The target is a Mut7-C RNase domain-containing protein from an unclassified Elusimicrobiota bacterium, possibly a single domain of it. Its site combines a helix bearing arginines and a tryptophan with a second, histidine-bearing helix and the neighboring strands and loops.

Target sequence: MKCNGEQPRFIADFMLGRLARWLRILGYDAKYVTEKNRFNSILESLRESRIILTRDHHLNVNGLEVIRIRNTHFGQQLLQLTRETGLVVSRKQLLSRCALCNTATKTITNKEEIRSLVPQYVYETKDEFSQCPCCRRIYWRGSHLALLLSDLEKYGIKVNQ

Starting 63-residue minibinder: EIWMDVEAETPEEAYKKVWRAFMEPPEGEGDEELDLFFAELEYVYVLNEKGETIDKAPFPLFV

In silico complex, binder last:
Amino acid sequence: MKCNGEQPRFIADFMLGRLARWLRILGYDAKYVTEKNRFNSILESLRESRIILTRDHHLNVNGLEVIRIRNTHFGQQLLQLTRETGLVVSRKQLLSRCALCNTATKTITNKEEIRSLVPQYVYETKDEFSQCPCCRRIYWRGSHLALLLSDLEKYGIKVNQ
Amino acid sequence: EIWMDVEAETPEEAYKKVWRAFMEPPEGEGDEELDLFFAELEYVYVLNEKGETIDKAPFPLFV
Repeated sequence: MKCNGEQPRFIADFMLGRLARWLRILGYDAKYVTEKNRFNSILESLRESRIILTRDHHLNVNGLEVIRIRNTHFGQQLLQLTRETGLVVSRKQLLSRCALCNTATKTITNKEEIRSLVPQYVYETKDEFSQCPCCRRIYWRGSHLALLLSDLEKYGIKVNQ
Repeated sequence: EIWMDVEAETPEEAYKKVWRAFMEPPEGEGDEELDLFFAELEYVYVLNEKGETIDKAPFPLFV
């Protein structure tokens, strides 16, 4: 398993939509397949070197990297991934990927471009913004991210700088 | 269009409840439906008792 300089990439099946969205929030490339037919998951895993995330105990195919997620709670799911893939939670990587589109975000360098796209109090109090180039959603760091980091510490998950 | 209804005294309380449901869903049958819901959720709307939108925030509630 490669963990030096290359981040793991995932494809989550229909059972793990919440996990997929969380992985994107953490800055990881995570595709989500809503179809119960796994043919597309298998093809993308092979072509793009993605780790398949599933709760299905019956998927066992040579050449595929599959992680069977054992818990329904996100904290335990993430803990399993840190142990089995070398996944690392990093403050710098948070919100570097769109939670909706799975596209890498772009840092906003001219804050005035987004003045009309965010609430005024956010514009006035936040300095760092990023935007999905696909769906144009804007991201910033606020109180729910602090709650996430607090919960991760409670679960025993180390958060790097 | 998929909805999750929560009751709260303030918009902040409502957003926190949605966040907790996202973090720690109830165990049991139907988790598949909640996983699909949260995988596609874009906005949380807060309505008053008359059904009028009084606040709106993108999900995940970015912060």

All structures and outcomes here are computed, and none is measured by experiment. Swaps always refer to binder residues.

Trial 1 makes K16D and W19F in the first helix, and association is predicted to be favored over the starting design. K16 has no steady contact, whereas aspartate hydrogen-bonds to the target's H144. Phenylalanine keeps the tryptophan's packing against target W22 and H144 and adds L147. Either swap could be responsible, and both carry forward.

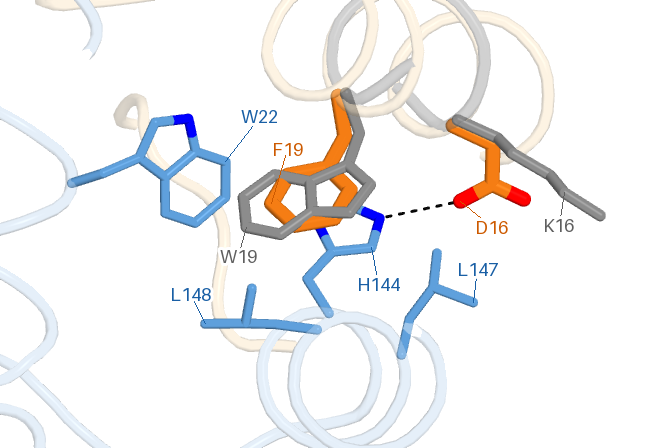
K16D and W19F beside target W22, H144, L147 and L148, with old side chains gray, new ones orange and target residues blue. In every panel, a dashed line is a polar contact in that particular model; the text follows the consensus of the predictions, so the two can differ.

With F19V, D35P, L36H and F38I in trial 2, binding is expected to fall sharply relative to the best design so far. No reliable bound structure emerges. Valine shrinks the side chain facing target W22, while proline removes D35's salt bridge to target R18 and may distort the second helix. Both are plausible causes, but neither is isolated.

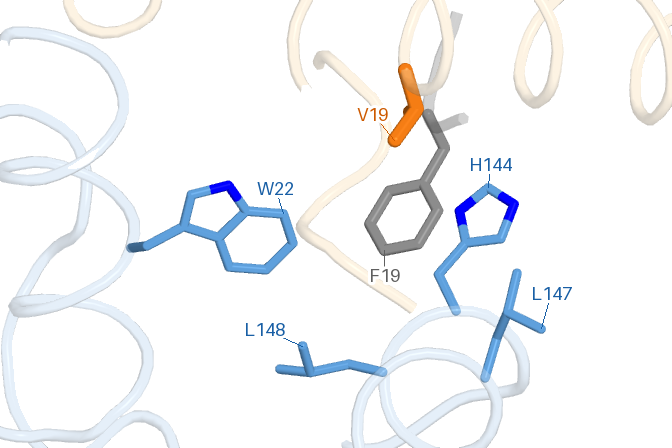
F19V laid onto the earlier design's pose, near target W22, H144, L147 and L148.

Trial 3 brings F22L, M23N, A39P and V63H, and the modelled association seems to deteriorate badly. The binder cannot be placed with confidence. Its F22 and M23 normally pack around the target's W22, so smaller or polar replacements may weaken that cluster, and a proline in the second helix could compound the damage.

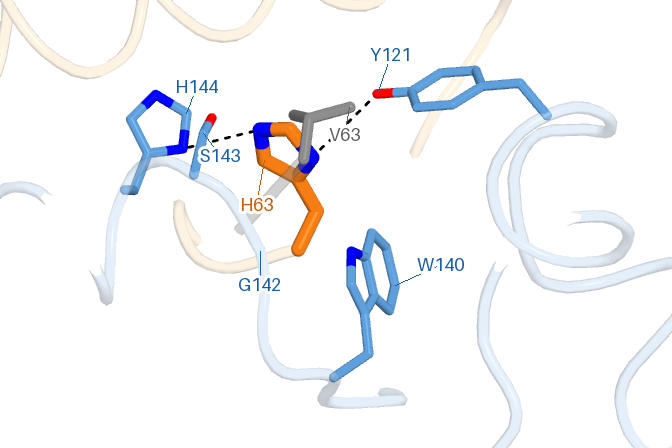
V63H near target Y121, W140, G142, S143 and H144.

For the binder carrying A39G, E40V, L61Y and V63L in trial 4, association is predicted to be favored over the best design so far. Glycine gives up packing on target G17 and Y32 but keeps a backbone hydrogen bond to R21, and position 40 remains peripheral. In the terminal loop, Y61 gains a hydrogen bond to target Y121 and packs on W140, while L63 preserves the backbone bonding to S143. All four stay, with the credit unassigned.

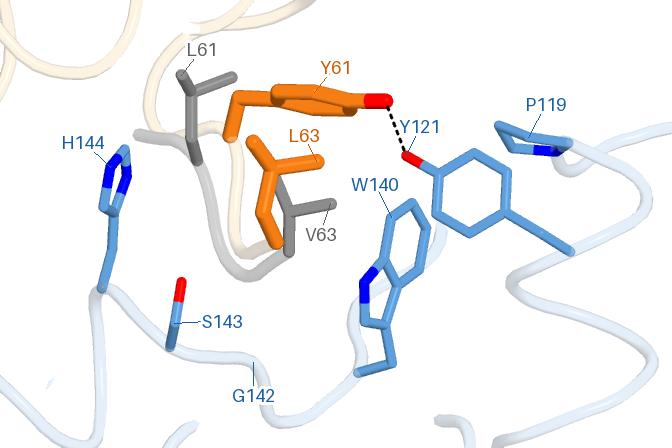
L61Y and V63L near target P119, Y121, W140, S143 and H144.

Once trial 5's F22E, M23F, L41S and F59L are considered, binding is expected to drop steeply. The model finds no convincing placement. Glutamate puts a charge where the binder's F22 lies against target W22 and I25, a likely cost, though the other swaps may contribute.

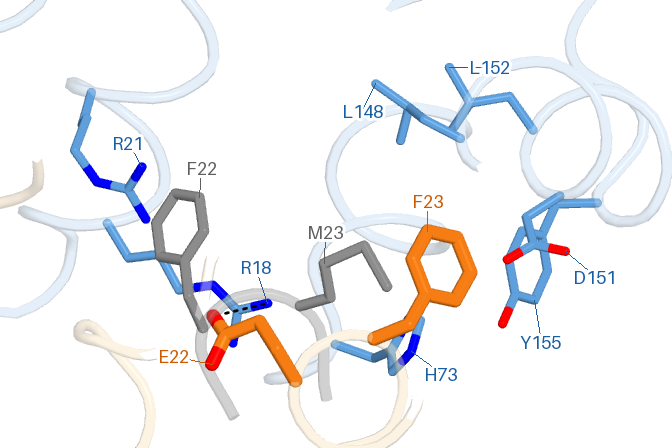
F22E and M23F among target R18, R21, H73, L148, D151 and Y155.

With F19H, F38L, L41P and F62Y in trial 6, the computed association seems to deteriorate severely. There is no trustworthy complex to inspect. Three phenylalanines change together, including F62, whose ring sits among target I25, L95, Y139, H144 and L145. Such mostly nonpolar surroundings may have little use for a hydroxyl.

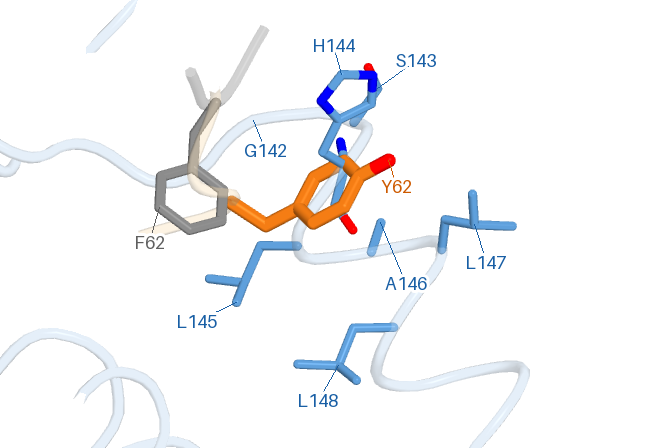
F62Y laid onto the earlier design's pose, beside target residues G142 to L148.

Trial 7 reverts one position with G39A, and association is predicted to be disfavored relative to the best design so far. The methyl group regains its packing on target G17 and Y32, but the backbone hydrogen bond to R21 goes, as does the bond from binder Y61 to target Y121. Glycine stays. It may let the second helix settle better, although alanine managed the R21 bond in an earlier design.

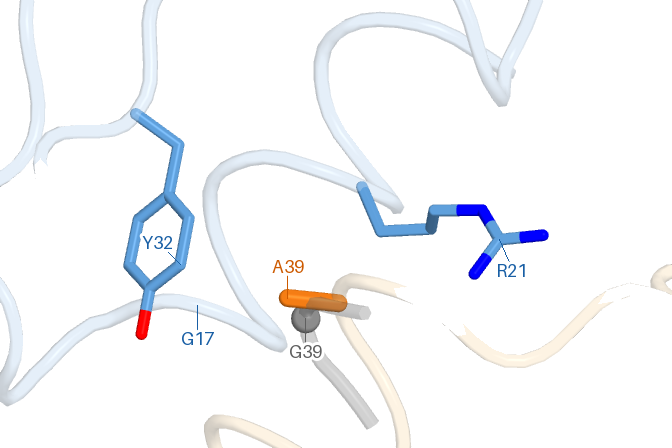
G39A beside target G17, R21 and Y32.

With Y61I alone in trial 8, binding is expected to stay level. Isoleucine loses the hydrogen bond to target Y121 and the packing on W140, keeping only the backbone bond to H144. The tyrosine's side-chain contacts therefore appear to add little, though with nothing gained, Y61 is retained.

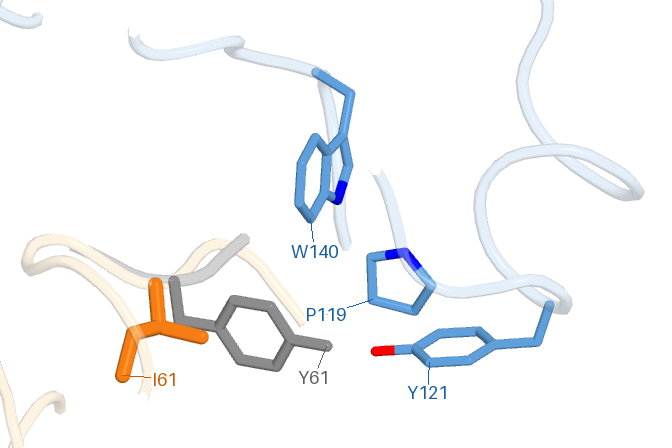
Y61I near target P119, Y121 and W140.

Trial 9 makes P60D in the terminal loop, and the modelled association seems to improve. Proline packs on target I25 and A99, whereas aspartate forms salt bridges with R21 and R137 and rests against Y139. A carboxylate that pairs with both arginines apparently outweighs the lost nonpolar contact, and even the loss of backbone bonds from binder G39 and F59 to those arginines. D60 carries forward.

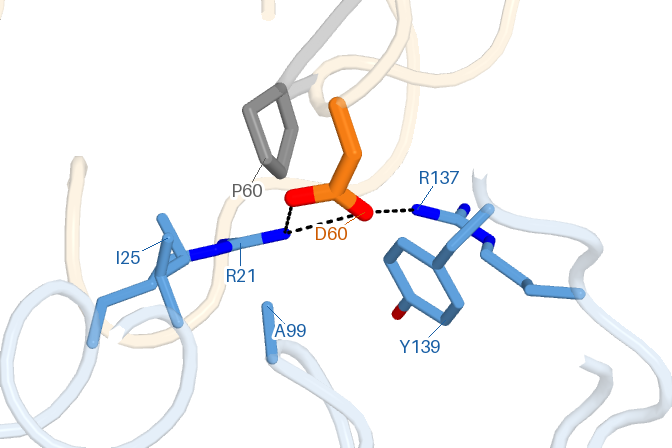
P60D among target R21, I25, A99, R137 and Y139.

For the binder carrying M23F and L41A in trial 10, association is predicted to be disfavored relative to the best design so far. Phenylalanine keeps the methionine's packing on target W22, F74 and L148 and extends to D151 and Y155, while A41 keeps the backbone bond to R21. However, binder F19, D35 and F62 each lose some packing. The rigid ring may be shifting the interface, but L41A cannot be cleared.

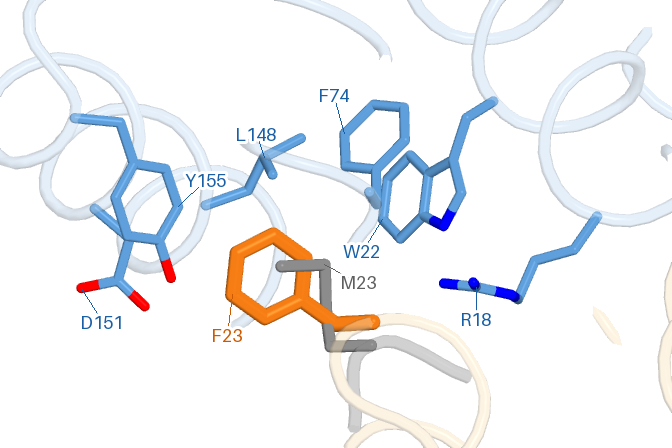
M23F against target R18, W22, F74, L148, D151 and Y155.

With F19Q and Y61F in trial 11, binding is expected to decrease greatly. F61 packs on target P119 and W140 just as the tyrosine does. Glutamine at 19 retains contact with target H144 but loses W22 and L147. Since position 61 tolerates even isoleucine, the likelier cause is replacing the ring at 19 with a polar amide.

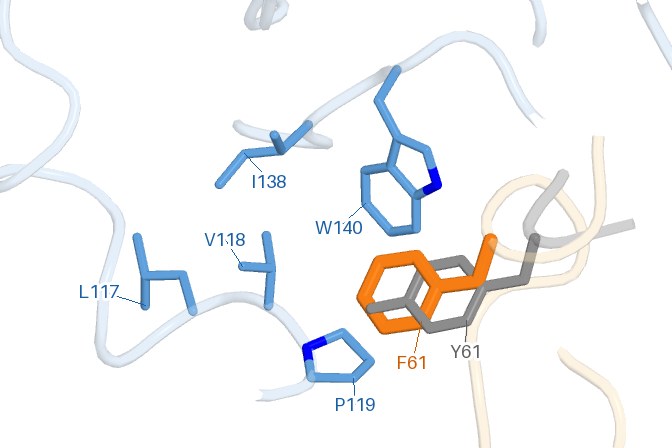
Y61F near target V118, P119, I138 and W140.

Trial 12 puts A21M into the first helix, and the computed association seems to deteriorate. Alanine only grazes target R18, and methionine adds a backbone hydrogen bond to it but no packing. Binder F19 loses target L147, and F62 loses target W22. The local contacts do not explain the decline, and alanine stays.

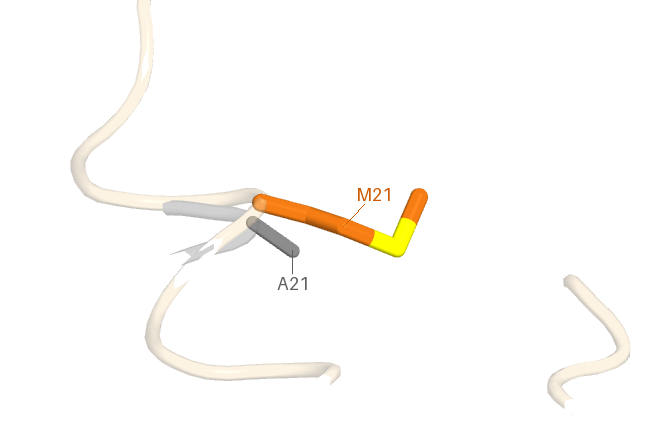
A21M, with no target residue close enough to be drawn.

For the binder carrying F62L in trial 13, association is predicted to be strongly disfavored relative to the best design so far. Leucine keeps the backbone bond to target H144 but no longer packs on W22, and binder F19, M23 and Y61 each lose a partner too. As this is a lone swap, hydrophobicity is evidently not enough at 62. The larger, flat ring probably helps seat the whole loop.

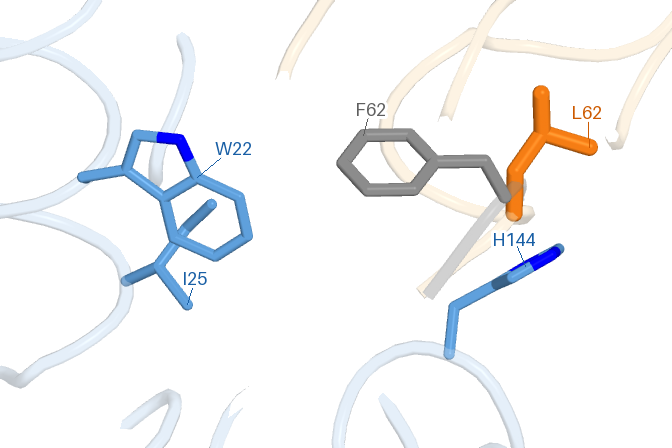
F62L near target W22, I25 and H144.

Once trial 14's F22M and P58K are considered, binding is expected to fall a long way. Methionine still packs on target R18, R21 and W22, and lysine in the third strand still lies against R137, so the contacts say little. A flexible chain may replace the ring poorly, or lysine's positive charge may be unwelcome beside an arginine.

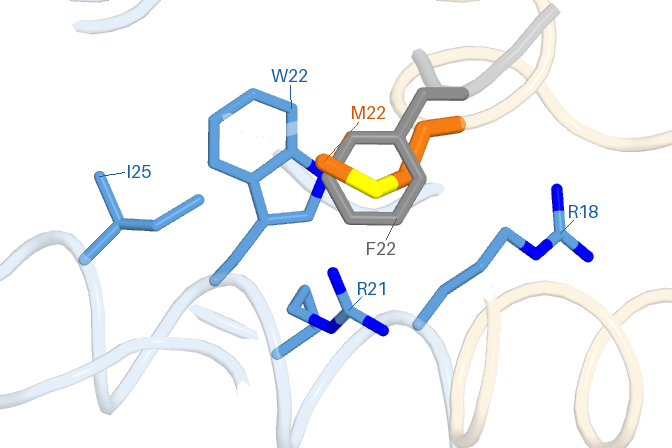
F22M against target R18, R21, W22 and I25.

With P25G and L36F in trial 15, the modelled association seems to improve. Glycine, in the loop after the first helix, gives up proline's packing on target R18, while F36 meets the same target Y32 and T34 as leucine. Binder F22 regains target I25, and both F22 and M23 add backbone hydrogen bonds, although D35 and F62 give up some contacts. A freer loop may let the helix seat better, or the ring may cover Y32 more fully. Both swaps are kept.

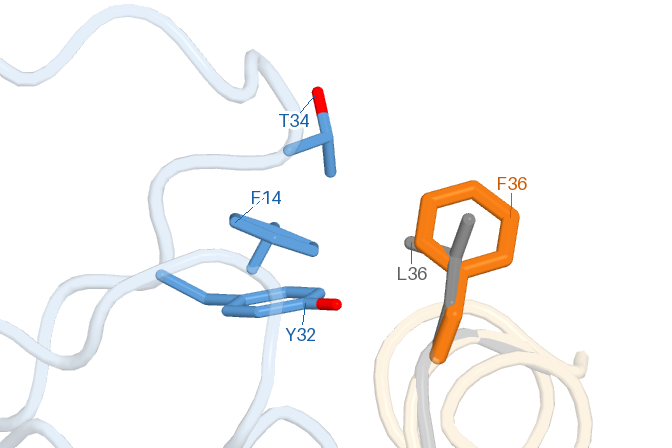
L36F beside target F14, Y32 and T34.

Trial 16 combines M23F and G30D, and association is predicted to be disfavored relative to the best design so far. Aspartate gives a loop position with no steady contact a salt bridge to target R55. F23 adds packing on target H73 and D151 but loses the backbone pairing with F74, and binder E24 comes off H73. M23F has now accompanied a decline with different partners, which casts suspicion on it without isolating it.

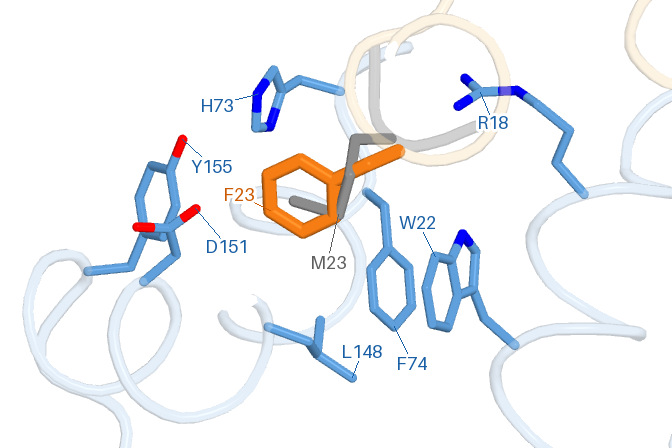
M23F among target R18, W22, H73, F74, L148, D151 and Y155.

The best design overall comes from trial 15 and carries K16D, W19F, P25G, L36F, A39G, E40V, P60D, L61Y and V63L. It is predicted to bind far better than the start, with a confidently modelled interface.

Final sequence: EIWMDVEAETPEEAYDKVFRAFMEGPEGEGDEELDFFFGVLEYVYVLNEKGETIDKAPFDYFL

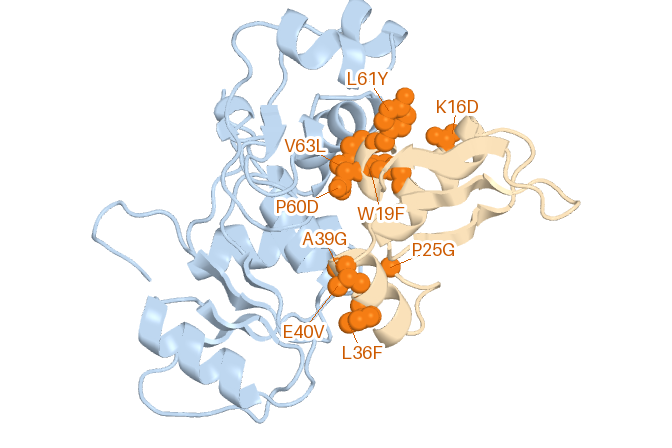
The final complex, with the target pale blue, the binder pale orange and side chains that differ from the start shown as orange spheres.

The predictions favor a binder that surrounds the target's W22 and H144 with nonpolar side chains: phenylalanine at 19, 22 and 62, and flexible methionine at 23. The case for a ring is firmest at 62, while the other preferences rest on combined swaps. The target's arginines call for carboxylates, with binder D60 pairing with R21 and R137, and D35 with R18. Backbone hydrogen bonds from positions 38, 41 and 42 to target R21 and R137, and from the binder's tail to G142, H144 and L145, complete the interface.

Glycine is preferred to alanine at binder position 39, whereas 61 accepts either tyrosine or isoleucine. The predictions argue against smaller or polar replacements for the central phenylalanines, added bulk at 21 and probably 23, and possibly prolines in the second helix. Extra contacts alone are a poor guide, since several variants gain them and are still expected to bind less well.